Designing a minibinder against a Paramecium B30.2/SPRY domain protein

The target is a B30.2/SPRY domain-containing protein from Paramecium, and the sequence used may be just one domain of it.

Target sequence: MCDQMVPKNGVIKFAVQIIQISDIMIGIGFRDIVQSKGYQGCYSIGGGTYNIYHNGLCYNHDQQDKNGKQLAFTFSTNDIIIVEVDIEKKYVKWTKQSTNESFTLTIDTSKDLYPCVHLYGPSKVQILKQQFK

Starting minibinder, 92 residues: MKRYTFQLFDPNGKELSELILIEEDPEEDEEDLPAPGFSKDEANFFIGPKSDLLESLEEQEAELIEEPDENSRLYRLKEGYKLLISVEEIEQ

Structure prediction before any mutation:
Amino acid sequence: MCDQMVPKNGVIKFAVQIIQISDIMIGIGFRDIVQSKGYQGCYSIGGGTYNIYHNGLCYNHDQQDKNGKQLAFTFSTNDIIIVEVDIEKKYVKWTKQSTNESFTLTIDTSKDLYPCVHLYGPSKVQILKQQFK
Amino acid sequence: MKRYTFQLFDPNGKELSELILIEEDPEEDEEDLPAPGFSKDEANFFIGPKSDLLESLEEQEAELIEEPDENSRLYRLKEGYKLLISVEEIEQ
């Protein structure tokens, strides 16, 4: 079996290339929570994800004061978003490769987290994932 | 190196989403795969072990309805959605 998507004591990175965009969220999440919410909770506290939305809003599982806030950065077709997750330091960081704009959130690491993309309407992405030792 | 393409279609045959996964440093027999889930026209893809993809296919009551070629499988999902999974070996 493949290792868990985000190792307990390392830093994992993956890249999301935007090929076609209508509505896209990029981040990480608790698969069981998102599944239990019928895939409808990605912008709610308790919804199980930590995401940035293409218009620069951010959403998260447990920090009400930062949920739905214009704190991230915009992204669109041809952008590449680097996502870095560090379980020991308890953060997720997004970086727009072309501009080096970045945004960081503290994350709850008590359960397994996985890379997650949310696509609405005709949206296409390509993901490059590195194995971490 | 492998390129996986997952295309999700709504009940009317409209492409809802497309996700391409490329693993640059895959370990033998330990491949991460997209696990799709959806509500209405919203699609989520979690990247995780093959068991998560298989669980998602079961959740969606997937039936294999066509193999367009030896590297592609078309599934009918519940509520009329369709999922086309393709794999391609690629060289640097």
């Amino acid at each position: 079996m493949c290792d868990q998507m985000v190792p307990k004591n390392g830093v994992i990175k993956f890249a999301v290339q935007i090929i076609q965009i209508s509505d896209i969220m990029i981040g990480i999440g608790f698969r069981d929570i998102v599944q239990s919410k019928g895939y409808q909770g990605c912008y709610s506290i308790g919804g199980g994800t930590y995401n940035i939305y293409h218009n620069g809003l951010c959403y998260n599982h447990d920090q009400q004061d930062k949920n739905g806030k214009q704190l991230a950065f915009t992204f669109s077709t041809n952008d590449i978003i680097i996502v870095e997750v560090d379980i020991e330091k308890k953060y997720v960081k997004w970086t727009k490769q072309s501009t080096n704009e970045s945004f960081t959130l503290t994350i709850d690491t008590s359960k397994d987290l996985y890379p997650c993309v949310h696509l609405y309407g005709p949206s296409k992405v390509q993901i490059l994932k590195q194995q971490f030792k | 190196m492998k390129r996986y393409t997952f295309q999700l279609f709504d009940p009317n045959g409209k492409e809802l989403s497309e996700l391409i996964l490329i693993e640059e440093d895959p370990e033998e027999d330990e491949e991460d795969l997209p696990a799709p889930g959806f509500s209405k026209d919203e699609a989520n893809f979690f990247i995780g072990p093959k068991s998560d993809l298989l669980e998602s296919l079961e959740e969606q009551e997937a039936e294999l309805i066509e193999e367009p070629d030896e590297n592609s499988r078309l599934y009918r999902l519940k509520e009329g959605y369709k999922l086309l999974i393709s794999v391609e070996e690629i060289e640097q």

The site centres on two target strands, Pro115 to Tyr120 and Ser123 to Lys129, flanked by helical Arg31, Val34 and Gln35 and loop residues Tyr39 and Gln40. Binder strands 4 and 2 pair with those two strands, respectively, while binder helix 1 meets target Arg31, Gln35 and Tyr39. All structures and binding effects here are computed, not measured in a laboratory. Mutations refer to the binder, and each trial is compared with the baseline, the best design so far.

Trial 1 combines E15F, D25G, N44A and F46W, and is predicted to be deleterious. On binder strand 4, Ala44 gives up the hydrogen bond to target His118 and the contact with Tyr39. Trp46 reaches target Gln35 but leaves Gly29, Phe30 and Tyr114, perhaps because the larger ring sits less well. In the binder's loops, Phe15 rests against target Pro122 and Lys124, while position 25 stays clear. No single mutation can be blamed.

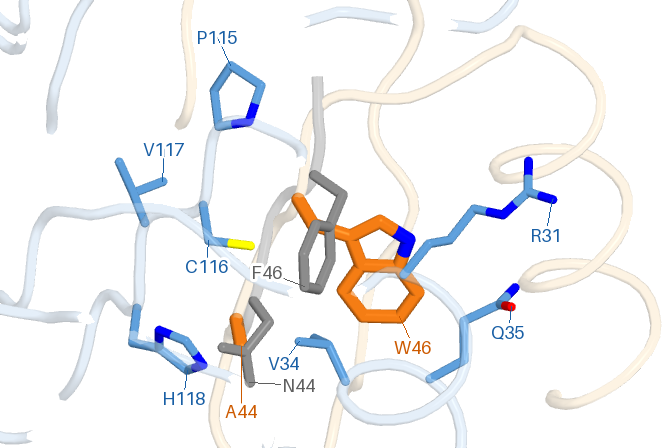
F46W and N44A near target Arg31, Val34, Cys116 and His118, with old side chains gray, new ones orange and target residues blue. Here and below, any dashes link polar atoms that lie close in one sampled model; the text goes by what most predictions agree on, which may be fewer bonds.

Trial 2 makes N44H alone, which is predicted to be beneficial. The asparagine touched target Tyr39 and hydrogen-bonded to His118. Histidine keeps both neighbours, adds target Cys42 and moves its hydrogen bond to the Tyr39 backbone. Its ring probably fills this space better while remaining polar. N44H enters the baseline.

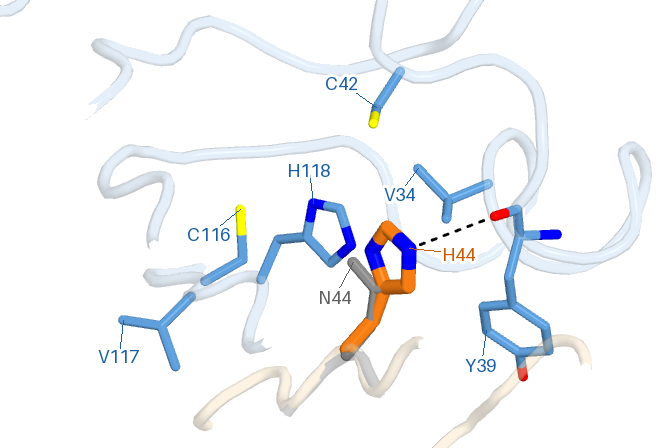
N44H with target Tyr39, Cys42 and His118.

Trial 3 brings together I20A, D25Q, D41W and E42I, with a strongly deleterious predicted effect. Binder Asp41 and Glu42 both lay against target Tyr120, and Glu42 also met His118. Their hydrophobic replacements hold no steady contact. Binder Ala20 retains its strand pairing and Gln25 remains uninvolved, but the pose shifts and Ala43 loses its backbone bond to target Leu119. The changes beside Tyr120 are plausible, unproven causes.

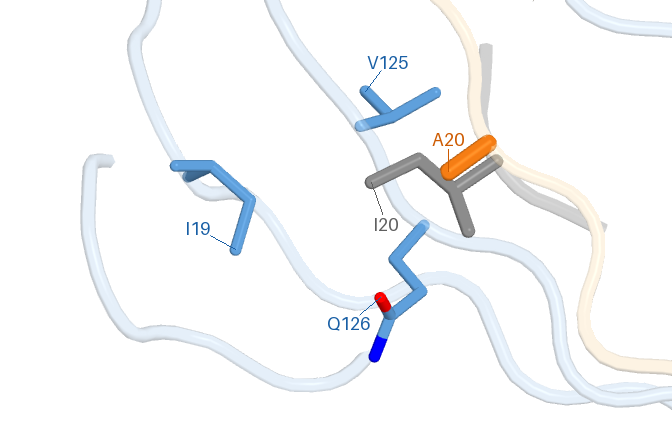
I20A with target Ile19, Val125 and Gln126.

In trial 4, E15T is predicted to be strongly deleterious. In this baseline, binder loop residue Glu15 forms a salt bridge with target Lys124, whereas the short, uncharged threonine only grazes Pro122. Binder Leu19 and Phe45 also lose contact with target Val125 and Val117, respectively, so the cost may come from a wider disturbance as well as the missing charge.

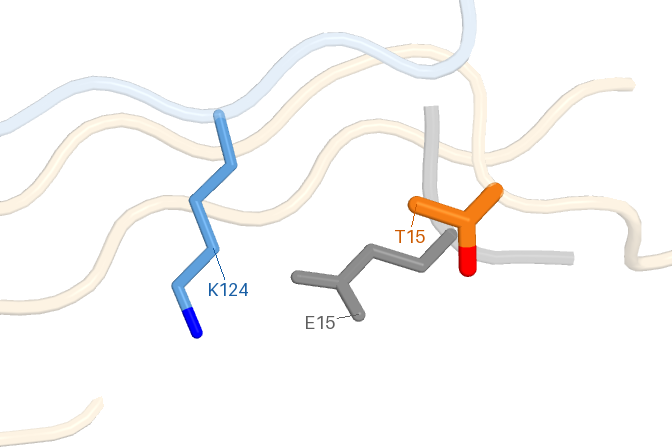
E15T with target Lys124.

Trial 5 tests L21M, E30N, E31R and A35M, a set predicted to be deleterious. On binder strand 2, Leu21 sat against target Ile127, which the more flexible methionine only brushes. On strand 3, Met35 gains contact with target Arg31 and Tyr114, yet binder Asp52 loses its backbone hydrogen bond to Arg31. Binder loop positions 30 and 31 make no lasting contact either way. Looser packing or crowding could be responsible.

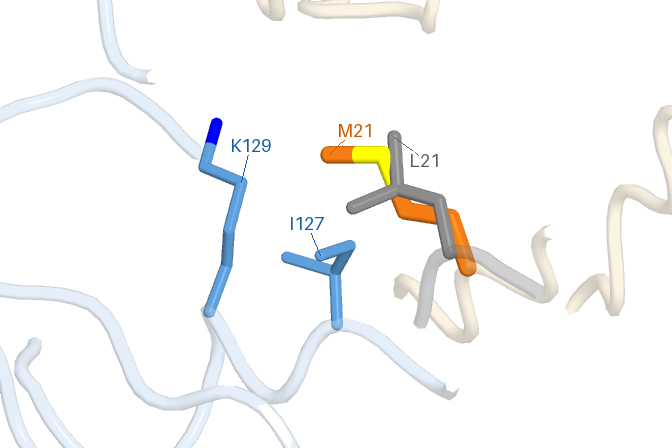
L21M with target Ile127 and Lys129.

For trial 6, the mutations are D32P, A43G, I47P and L84K, and the prediction is strongly deleterious. Binder Pro32 forfeits the salt bridge to target Lys129. Pro47, lacking an amide hydrogen, no longer pairs with the target Pro115 backbone and also loses Ile127, which likely weakens strand 4. Binder Gly43 keeps its backbone bond, and position 84 is off the interface.

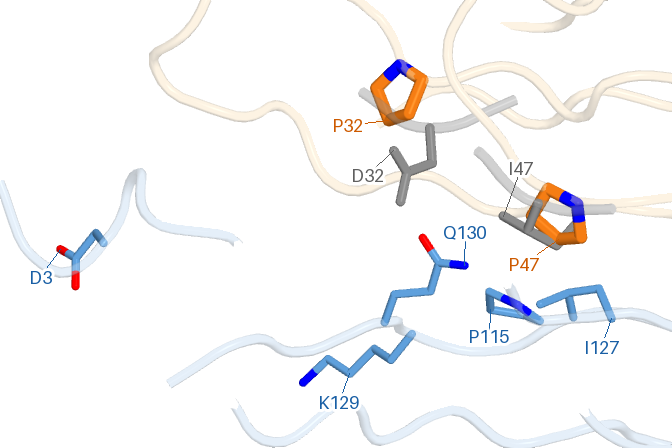
I47P and D32P with target Pro115, Ile127 and Lys129.

Trial 7, D32E, is predicted to be neutral. Either acid in this binder loop touches target Lys129 and forms the salt bridge, suggesting that the flexible lysine accommodates the extra length. The baseline keeps aspartate.

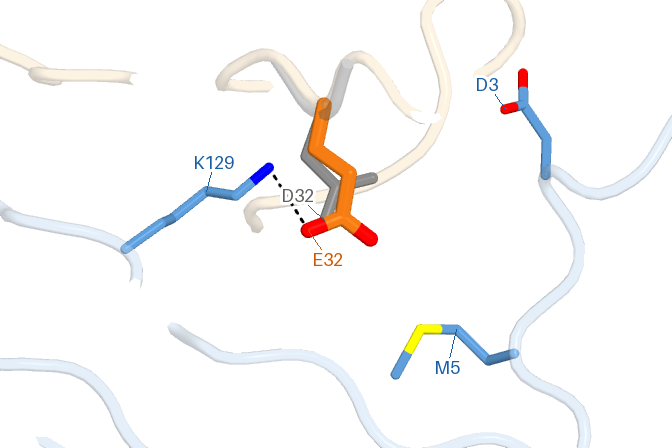
D32E with target Asp3, Met5 and Lys129.

Trial 8 introduces E70P and also comes out neutral in the prediction. Neither residue engages the target from this binder loop, which appears to tolerate proline. The mutation is not retained.

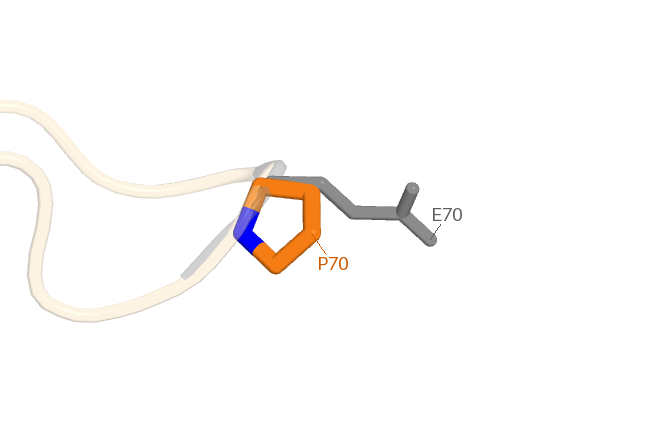
E70P, with no target residue close enough to draw.

Trial 9 applies I20N, I22V, E30Q and A43S, together predicted to be deleterious. Binder Asn20 keeps its strand pairing and adds a hydrogen bond to the target Val125 backbone. Val22 still meets target Gln126 and Leu128 but loses the backbone bond to Lys129. Binder Ser43 pairs as before, Gln30 makes no steady contact, and Glu59 lets go of target Gln35. Trimming hydrophobic side chains from strand 2 may outweigh the new bond.

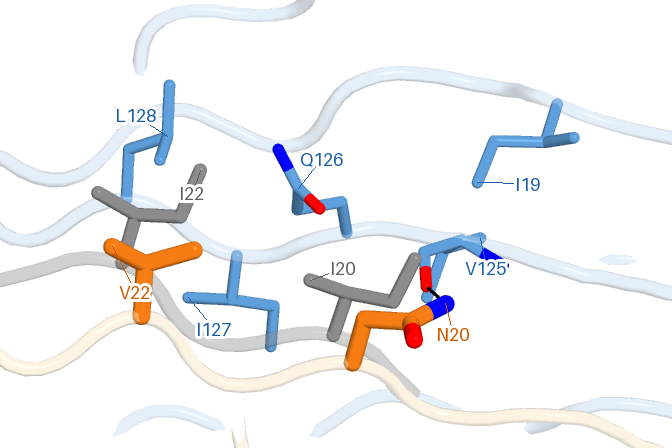
I20N and I22V along target Val125 to Leu128.

Trial 10 is S39A, and its predicted effect is neutral. Serine on binder strand 3 hydrogen-bonded to target Gln40, while alanine only skims Gly38 and Gln40. That bond seems to contribute little, possibly because water can replace it. The baseline is unchanged.

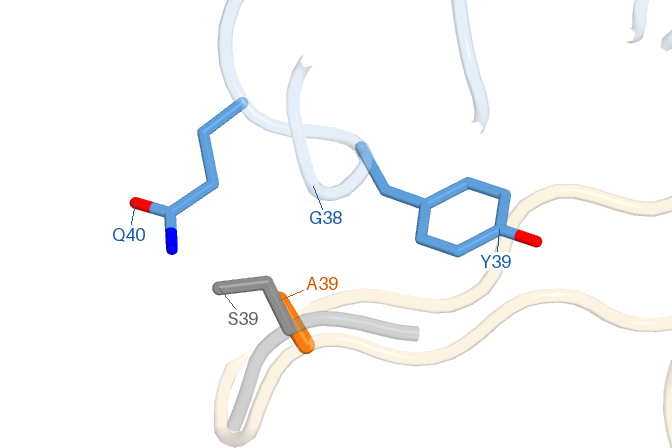
S39A with target Gly38, Tyr39 and Gln40.

In trial 11, S17E is predicted to be strongly deleterious. The small serine on binder strand 2 lay against target Leu119. Glutamate adds contact with Tyr120 and Gly121, including a hydrogen bond to the Gly121 backbone. These gains do not explain the result, though confining a charge beside a leucine with no positive partner could be costly.

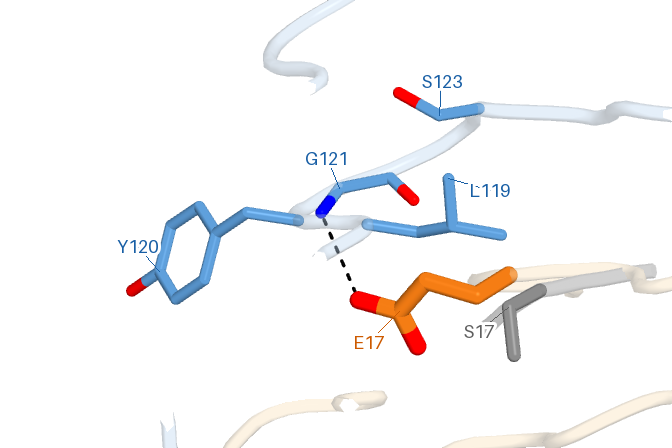
S17E with target Leu119, Tyr120 and Gly121.

Trial 12 makes E24Y, predicted to be neutral. The binder's loop glutamate was only faintly in touch with target Lys129 and Gln131, and tyrosine settles against Leu128 instead. This peripheral contact brings no evident gain and is not kept.

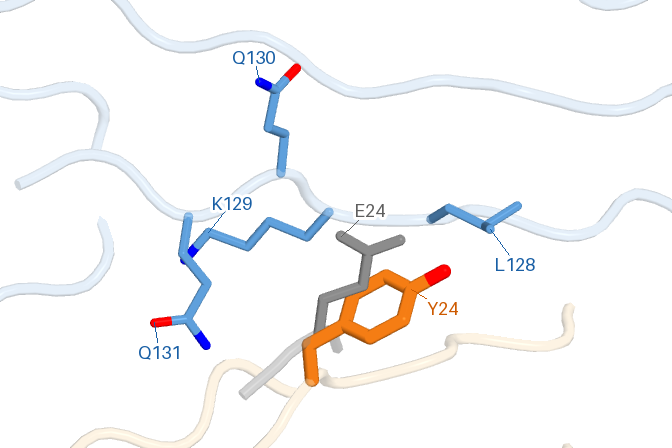
E24Y with target Leu128, Lys129 and Gln131.

Trial 13 combines L8F, D32E, S39A and Q60L, and is predicted to be beneficial. Binder Glu32 preserves the salt bridge to target Lys129. Binder Ala39 trades target Gln40 for Tyr39, binder Lys40 takes up contact with Gln40, and His44 switches its hydrogen bond to target His118. Binder Phe8, on strand 1, and Leu60, on helix 1, have no steady target contact. Because D32E and S39A were each neutral alone, the gain may reflect the combination or effects within the binder's fold. All four mutations join the baseline.

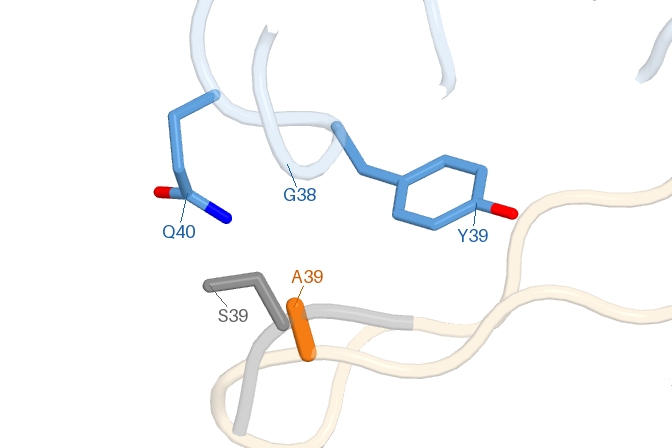
S39A beside target Gly38, Tyr39 and Gln40.

Trial 14 tests E15L, E31D, H44I and E67T, with a neutral predicted result. Binder Ile44 loses the hydrogen bond to target His118 but lies against both it and Tyr39, so bulk may substitute for polarity here. Binder Leu15 drops the salt bridge to target Lys124, while neighbouring Leu16 gains a backbone bond to Ser123, possibly compensating. Binder loop positions 31 and 67 stay off the interface. That salt bridge is apparently dispensable in some settings. None of these mutations is carried forward.

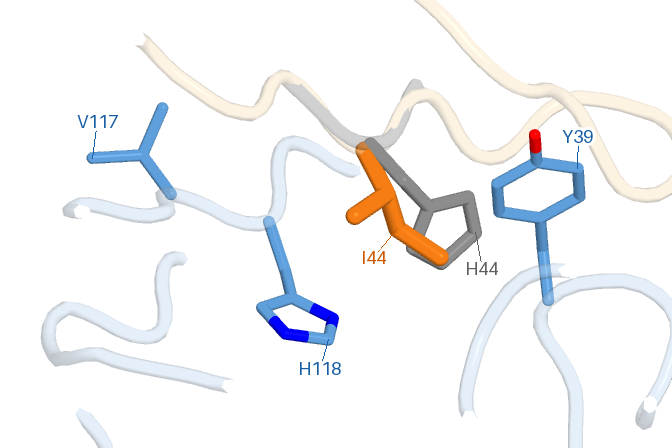
H44I with target Tyr39, Val117 and His118.

Trial 15 makes E15I, E18D, E42V and A43L, and the set is predicted to be strongly deleterious. In the baseline, binder Glu15 and Glu18 engage target Lys124, Glu42 meets Tyr120, and Glu18 and Ala43 pair with the target backbone. The variant cannot be placed reliably, so its contacts are unknown. Altering both paired strands at once may be too disruptive.

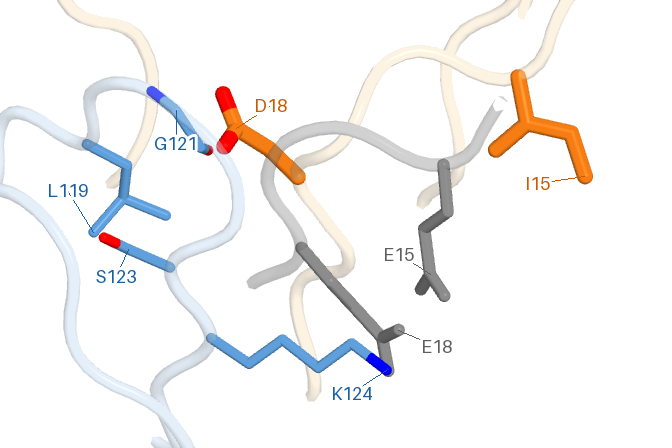
E18D and E15I near target Ser123 and Lys124.

Trial 16, A35E, carries a strongly deleterious prediction. Alanine on binder strand 3 hardly reached target Arg31, whereas glutamate forms a salt bridge with it and hydrogen-bonds to target Gln35. However, binder Ile22 loses its backbone bond to target Ile127 and its contact with Leu128, and Ile47 loses packing with Pro115. As with methionine here, a longer side chain may gain local contacts while unsettling others.

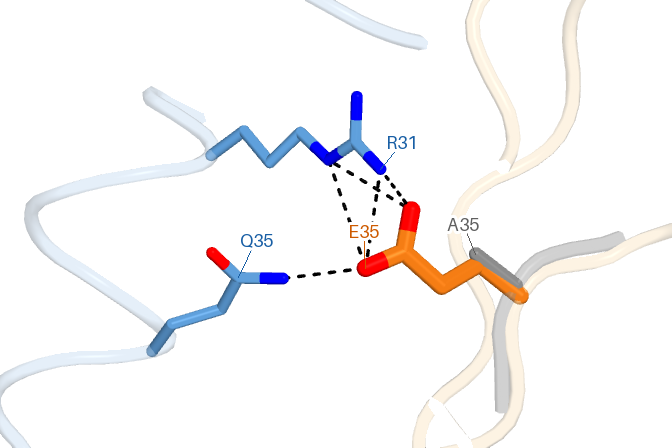
A35E with target Arg31 and Gln35.

The best design comes from trial 13 and carries L8F, D32E, S39A, N44H and Q60L. It is predicted to be a large improvement on the start, with a confidently modelled interface.

Final sequence: MKRYTFQFFDPNGKELSELILIEEDPEEDEEELPAPGFAKDEAHFFIGPKSDLLESLEELEAELIEEPDENSRLYRLKEGYKLLISVEEIEQ

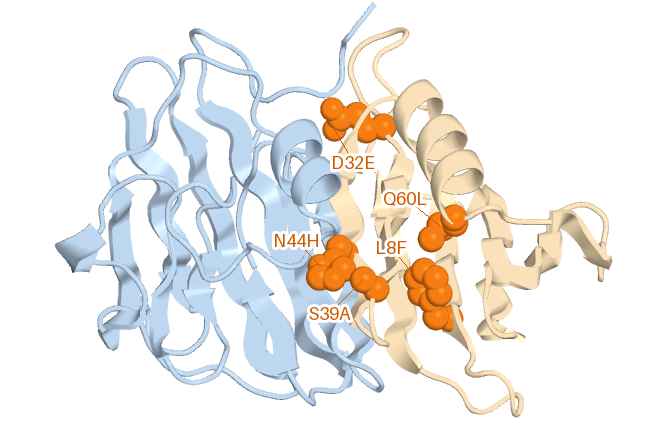
The final complex, with the target pale blue, the binder pale orange and side chains that differ from the start as orange spheres.

The predictions favor a binder that keeps both strands paired: binder positions 18, 20 and 22 along target Ser123 to Ile127, and 43, 45 and 47 along Leu119 to Pro115. Hydrophobic binder residues Leu19, Leu21, Ile22, Phe45 and Ile47 cover these strands, and Phe46 sits against target Arg31, Val34 and Cys116. Beside target Tyr39 and His118, binder position 44 favors histidine over asparagine, with isoleucine tolerated in one combination.

Around this core, the favored design is acidic: binder Glu15 faces target Lys124, either acid at 32 faces Lys129, Glu42 meets Tyr120, and Asp52, Glu55 and Glu59 address Arg31, Gln35 and Tyr39. The predictions favor keeping binder positions 17 and 35 small and avoiding glutamate at both, even though it adds contacts. They also disfavor threonine at 15 and, less certainly because these mutations came in groups, proline at 47, hydrophobic replacements at 41 and 42, and smaller side chains at 20 and 22.